# A minibinder interface on a DUF2218 domain-containing protein

The binder covers a surface of its target, a DUF2218 domain-containing protein, where helices, strands and loops meet around a hydrophobic patch with a polar, partly charged border. The binder has 69 residues and faces this surface with its second and third helices. All structures and binding effects described here are computed predictions, not laboratory measurements.

Target sequence: MRRSRVHHTGRPFARTQESPMPTSLGRATTDAAPRYAKQLASHFGRKIPSEATPDGGHRLTFQQTDVLLQPAADHLLIRVTAPDASALSSIREVVGSHLERFGQRNELSVTWDEPSDD

Starting binder sequence: SFVEMMRRMIKEGSAPPREIYRILKDRLDEVQRRLDAGGLGRRERRRLERERNALMVLYLLNILDHDDQ

Here is the predicted structure of the unmutated complex.
């Protein structure tokens, strides 16, 4: 009993090889999410491009890094996209630690989802 | 290394912040151009990626440290 099923499977699946740049999602529980998002966007925006998004959030772009700040009623959502996993880890640490510094009086804490295939 | 030199300059206040931003940005642009051009061995590519990442962090930290005034 032998199976030869390789005749048409030589074609690579480009979808997997074209995986997007790695992304992390962070969340900070707060009922002041719009204020923290604006504060962070204003500080970074002095030196890097910053724009409001249609959803009422803020987007920052720097050296192929993208940071999206999306306020919600009970949390601030933070999305970081970076050119590689090492950059992602470093940049999300910078963003998160400074947000926590802004909210230290209220014990603001950022929890990051584990990066998956990003 | 260039990154360690920049860290020292920032810590010691050897240059004004706007000059630090310029130097870091120029180096980041150069490193990214080399990465984009390709043709690097794996060890050299990883070395440049680490440098770019460290410079990005220094740039962002320098923004935040001077904006806390």

Each design is built on and compared with the reference, the best sequence so far, which is initially the starting binder. Mutations carry forward only when a design becomes the reference.

## The hydrophobic patch and its border

The first design has tyrosine in place of Leu60, which rests against target Phe44, Phe62, Ile91 and Val94. This variant is predicted to bind worse. Tyrosine keeps only target Phe62 and the binder shifts, suggesting that the larger, more polar ring fits poorly.

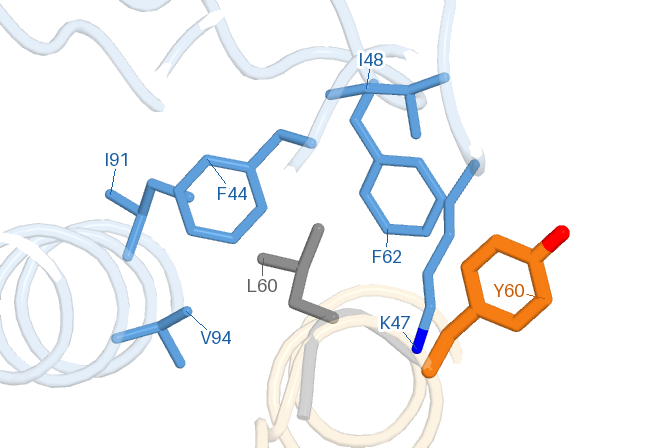
Tyrosine (orange) in place of binder Leu60 (gray), with target residues including Phe44, Phe62, Ile91 and Val94 (blue). Dashes in these pictures mark polar contacts in a single prediction; the text follows the consensus of the predictions, so the two can differ.

The next design has alanine in place of Tyr21, which touches target Lys47, and tyrosine in place of Met56, which touches target Phe62, Gln63 and Ile91. This sequence binds far more loosely in the model. No reliable binding position emerges, so contacts cannot show which mutation is responsible.

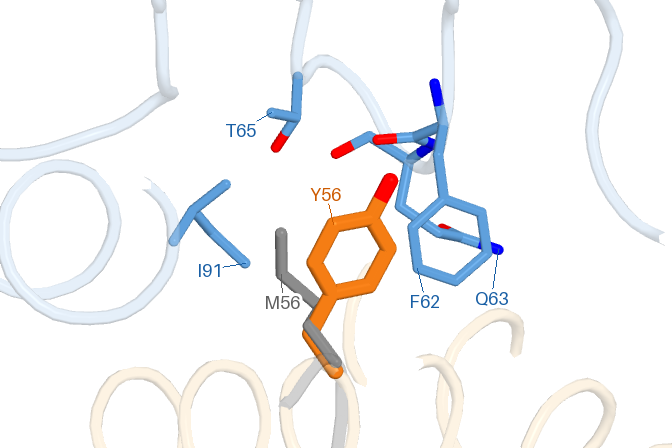
Tyrosine in place of binder Met56, overlaid on the reference pose, with target Phe62, Gln63, Thr65 and Ile91.

Tyrosine in place of Leu61, which meets target Val94, accompanies arginine in place of Ile63, which meets target His43, Phe44 and Lys47. The modeled complex is about as stable as before. The binder sits differently, with the tyrosine against target Phe44, Ile48, Ile91 and Val94, perhaps offsetting repulsion between the arginine and target Lys47.

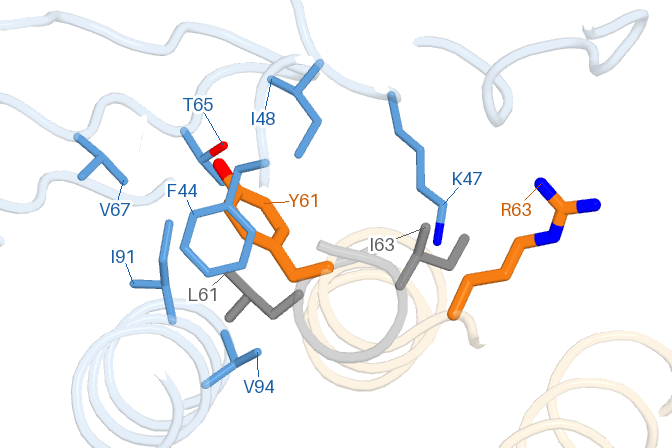
Tyrosine and arginine in place of binder Leu61 and Ile63, with the reference overlaid on the new pose near target Phe44, Lys47 and Val94.

Asparagine in place of Leu61 alone puts an amide where leucine touches target Val94. The mutation improves predicted binding, and this design becomes the reference. Asparagine keeps that contact while two binder residues lose interactions elsewhere, so the contacts do not explain the gain.

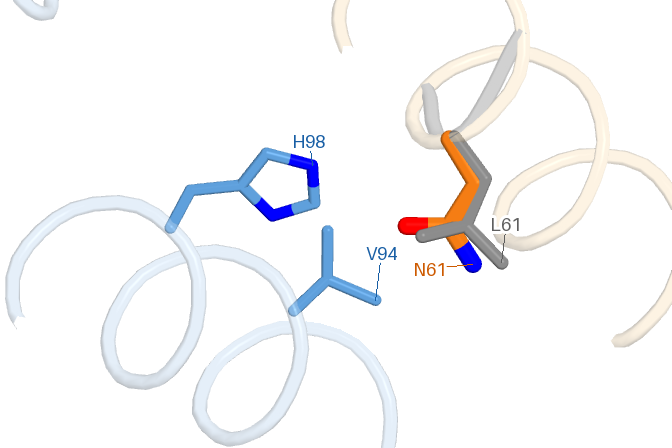
Asparagine in place of binder Leu61, with target Val94 and His98.

On the second helix, asparagine goes in place of Leu28, which lies against target Phe62. The variant is expected to bind far worse. Asparagine forms a hydrogen bond with target Gln63, probably a poor exchange for nonpolar cover over the phenylalanine ring.

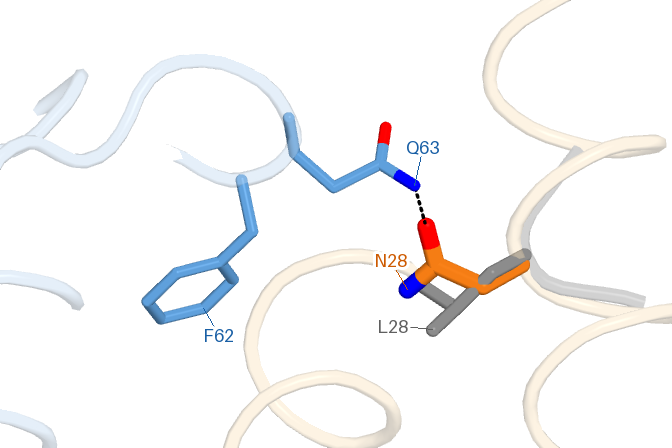
Asparagine in place of binder Leu28, with target Phe62 and Gln63.

## Along the binder's third helix

Glutamate in place of Arg50, which has no lasting target contact, comes with glycine in place of Asn53, which hydrogen-bonds to target Asp84 and touches Ala87. The sequence is predicted to bind far more tightly and becomes the reference. The glycine backbone hydrogen-bonds to target Ser90, while glutamate only grazes target Ser86. Losing a side chain may let the helix approach more closely, although neither mutation is tested alone.

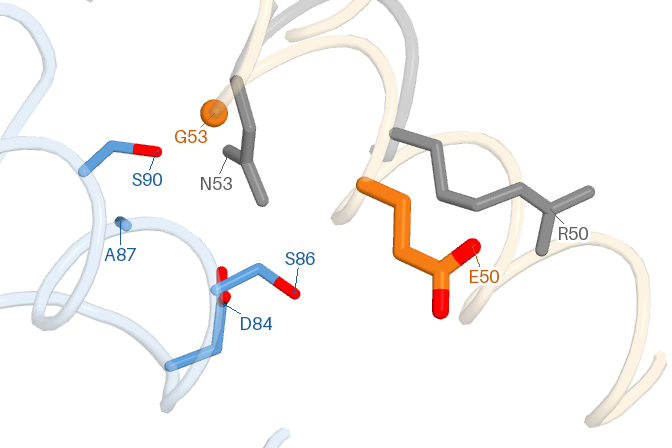
Glutamate and glycine in place of binder Arg50 and Asn53, with target Asp84, Ser86, Ala87 and Ser90.

Just beyond the helix, tyrosine goes in place of Asp67, which in this reference forms a salt bridge with target Arg46. The computed stability of the complex hardly changes. Tyrosine leans on target His43 and binder Asn61 gains a hydrogen bond to target His98, possibly compensating for the lost charge pair.

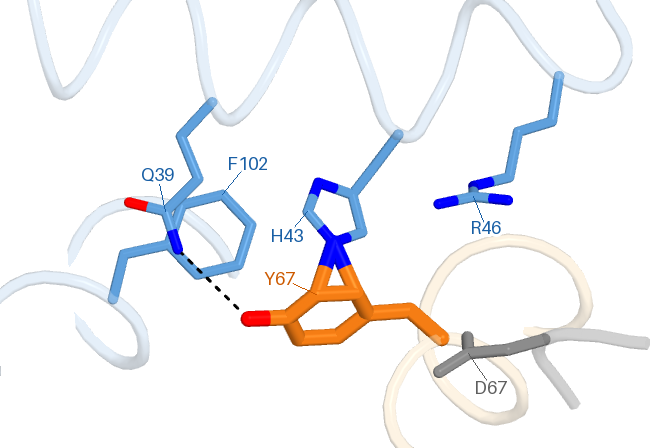
Tyrosine in place of binder Asp67, with target Gln39, His43, Arg46 and Phe102.

Alanine in place of Gly53, whose backbone bonds to target Ser90, is combined with tyrosine in place of Leu60, now against target Phe44, Ile48, Phe62 and Val94. Together they greatly impair predicted binding. Alanine keeps the bond and touches target Ser86, but tyrosine lacks the contacts with target Phe44 and Ile48, and binder Met56 leaves target Phe62 and Gln63. Added bulk at either position may unseat the helix.

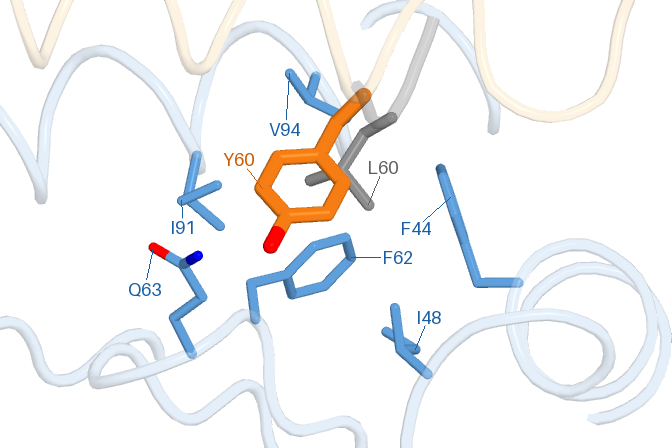
Tyrosine in place of binder Leu60, with target Phe44, Ile48, Phe62, Ile91 and Val94.

Another design has glutamine in place of Ile63, which touches target His43 and Lys47. It is predicted to bind about equally well. Glutamine finds no consistent partner, but the backbones of binder Leu60 and Asn62 gain hydrogen bonds to target Lys47, which may balance the loss.

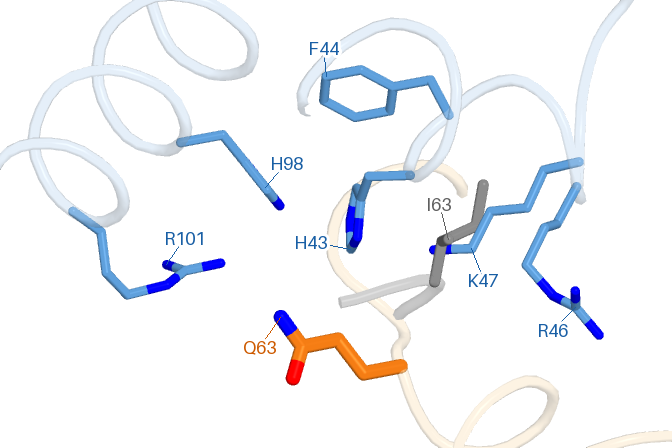
Glutamine in place of binder Ile63, with target His43, Phe44, Arg46 and Lys47.

Histidine goes in place of Glu49, which lies against the like-charged target Asp84, and valine in place of Arg52, which forms a salt bridge with that aspartate and touches target Pro83. Modeled binding is far looser. Histidine contacts the proline and valine only brushes it, while the salt bridge and the bond from binder Gly53 to target Ser90 disappear. Losing arginine is a plausible cause, but the two effects cannot be separated.

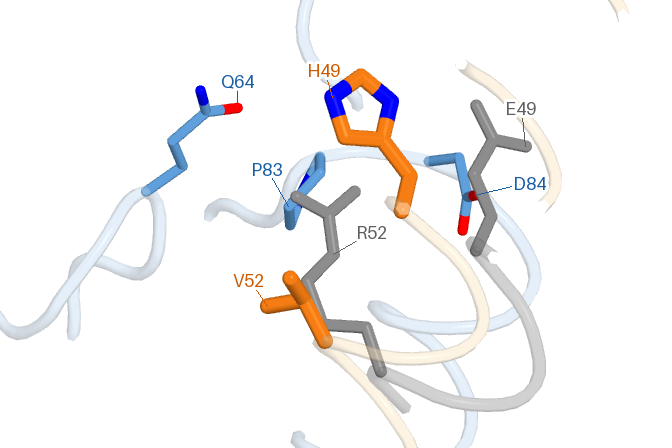
Histidine and valine in place of binder Glu49 and Arg52, with target Gln64, Pro83 and Asp84.

Leucine in place of Gly53 adds a side chain where the backbone bonds to target Ser90. When this is modeled, the complex is strongly destabilized. Leucine touches target Ser86, Ala87, Ser90 and Ile91, yet the hydrogen bond is lost and binder Leu28, Glu49 and Arg52 lose packing. The side chain probably props the surfaces apart.

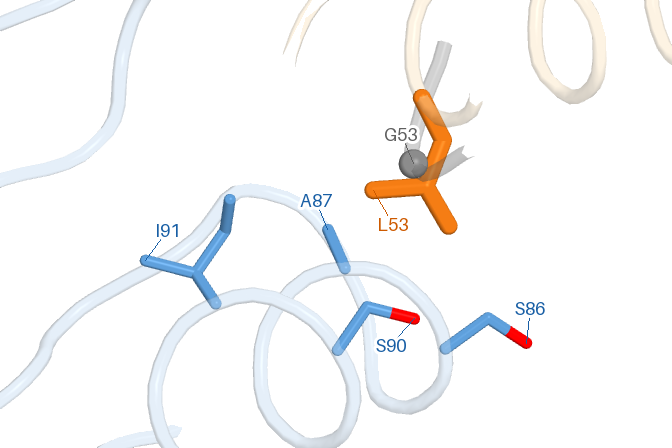
Leucine in place of binder Gly53, with target Ser86, Ala87, Ser90 and Ile91.

Lysine in place of Arg45 alters a residue with no persistent target contact. It has essentially no effect on predicted binding. Lysine also lacks a steady partner and preserves the charge, which probably explains the result.

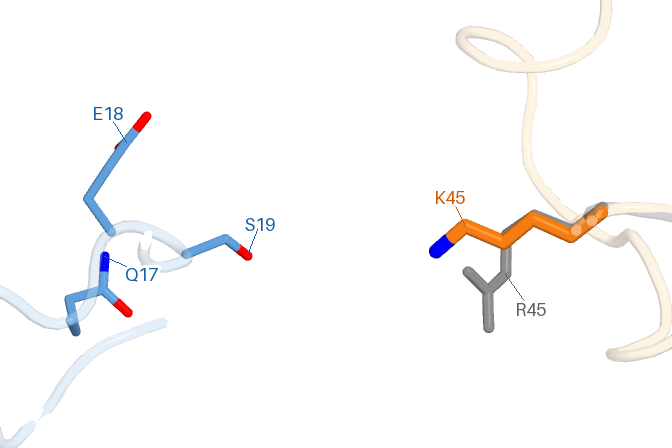
Lysine in place of binder Arg45, with target Gln17, Glu18 and Ser19.

## The rim of the interface

Glutamate in place of Tyr21, which rests on target Lys47, is paired with proline in place of Asp67, the salt-bridge partner of target Arg46. The variant is predicted to bind better and becomes the reference. Glutamate keeps the lysine contact and adds a salt bridge, while proline has no steady partner. The new charge pair may help, but the mutations arrive together and contacts also shift elsewhere, with binder Asn61 bonding to target His98 and binder Leu64 reaching target Phe44.

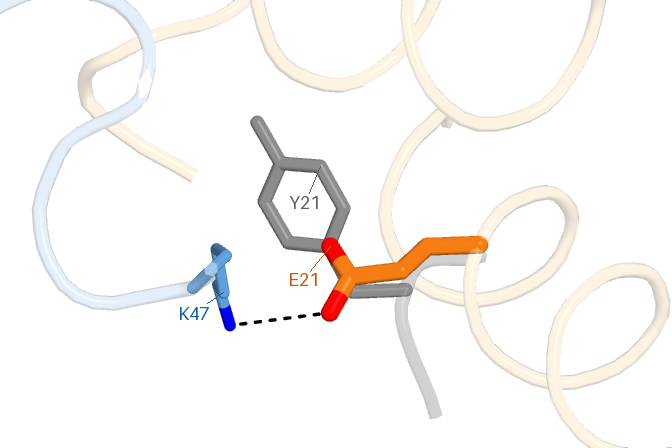
Glutamate in place of binder Tyr21, with target Lys47.

Threonine goes in place of Glu50, which only skims target Ser86. The sequence binds with about the same computed tightness. Threonine's contact is equally faint, suggesting that the negative charge contributes little.

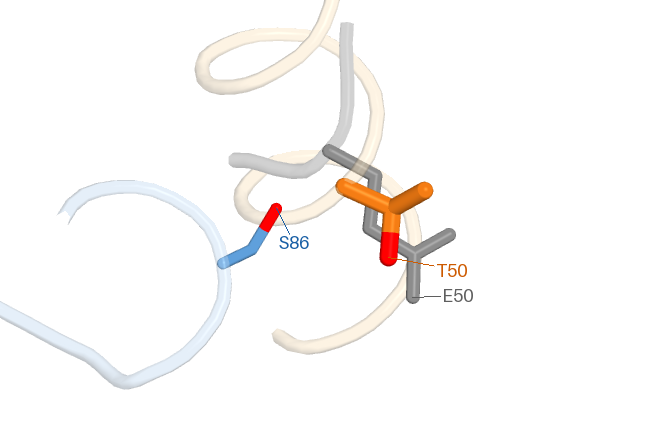
Threonine in place of binder Glu50, with target Ser86.

Leucine in place of Asp29 and threonine in place of Gln32 change two residues that lightly touch target Gln63, the second also brushing target Gln64. The modeled complex is about equally stable. Leucine remains marginal, threonine hydrogen-bonds to target Gln63, and binder Arg52 bonds to target Gln64. Such peripheral bonds may gain little over bonds to water.

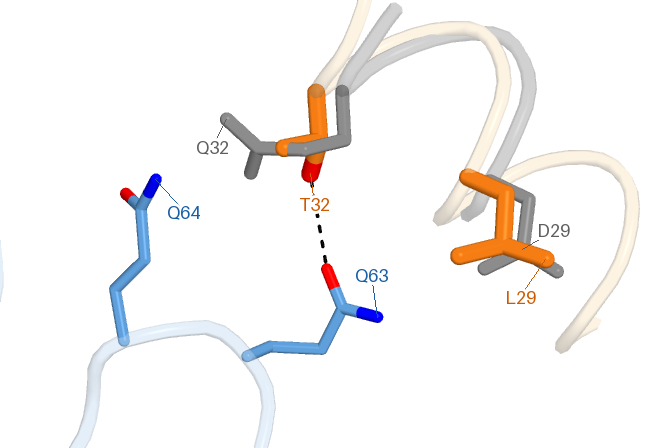
Leucine and threonine in place of binder Asp29 and Gln32, with target Gln63 and Gln64.

Histidine in place of Glu50 again changes the residue that grazes target Ser86. The mutation leaves predicted binding about the same. Histidine makes the same slight contact, consistent with a position at the fringe of the interface.

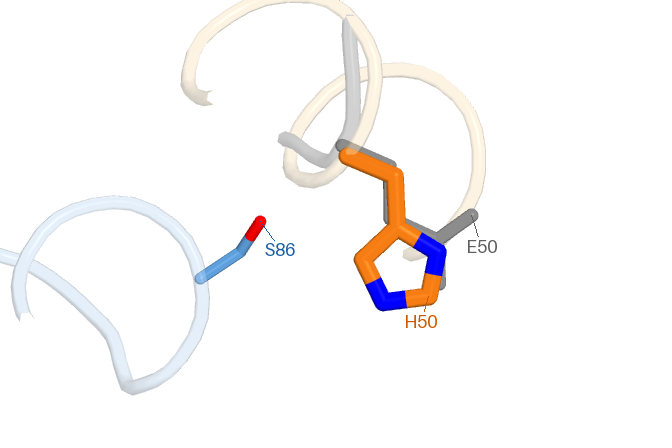
Histidine in place of binder Glu50, with target Ser86.

Phenylalanine goes in place of Leu64, which sits against target His43, Phe44 and His98. The variant is expected to bind about equally well. The ring keeps these partners and adds target Arg101 and Phe102, so the site appears to accept extra bulk without rewarding it.

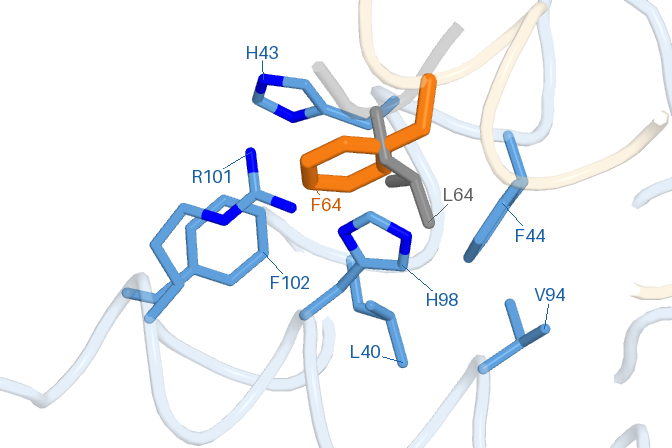
Phenylalanine in place of binder Leu64, with target His43, Phe44, His98, Arg101 and Phe102.

Isoleucine in place of Arg52, which touches target Pro83 and pairs with Asp84, accompanies proline in place of Tyr59, which lies on target Phe62. The sequence is predicted to bind far more loosely. The model cannot place the binder with confidence, leaving no contacts to interpret. Isoleucine cannot form the salt bridge and proline tends to break helices, so either could be responsible.

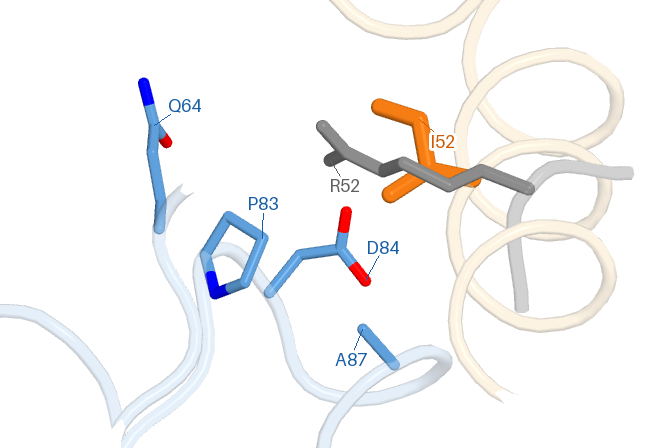
Isoleucine in place of binder Arg52, with target Gln64, Pro83, Asp84 and Ala87.

## The interface as a whole

The best design overall has glutamate in place of both Tyr21 and Arg50, glycine in place of Asn53, asparagine in place of Leu61 and proline in place of Asp67. Its interface is modeled with confidence, and its predicted binding is far better than that of the starting binder.

Final binder sequence: SFVEMMRRMIKEGSAPPREIERILKDRLDEVQRRLDAGGLGRRERRRLEEERGALMVLYLNNILDHPDQ

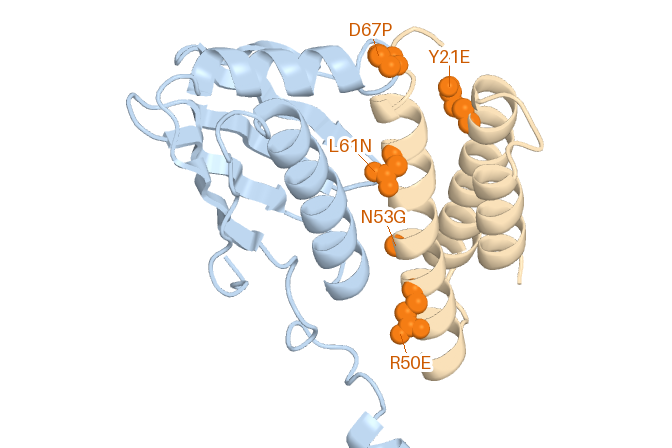
The final complex, with the target in pale blue, the binder in pale orange and side chains that differ from the start as orange spheres.

The predictions favor a helix that lays hydrophobic side chains, here binder Met56, Val57, Tyr59, Leu60 and Leu64, across target Phe44, Ile48, Phe62 and Val94, with leucine retained at binder position 28. They favor glycine at binder position 53, where the backbone meets target Ser90. Around this core, the preferred design has complementary polar groups: binder Glu21, Arg52 and Asp65 pair with target Lys47, Asp84 and Arg101, respectively, and binder Asn61 bonds to target His98.

Binder positions 29, 32, 45, 50, 63, 64 and 67 tolerate the alternatives tried. The predictions disfavor tyrosine at binder position 60, leucine at 53 and asparagine at 28. On the less certain evidence of paired mutations, they also argue against removing binder Arg52 or placing tyrosine at 56 or proline at 59.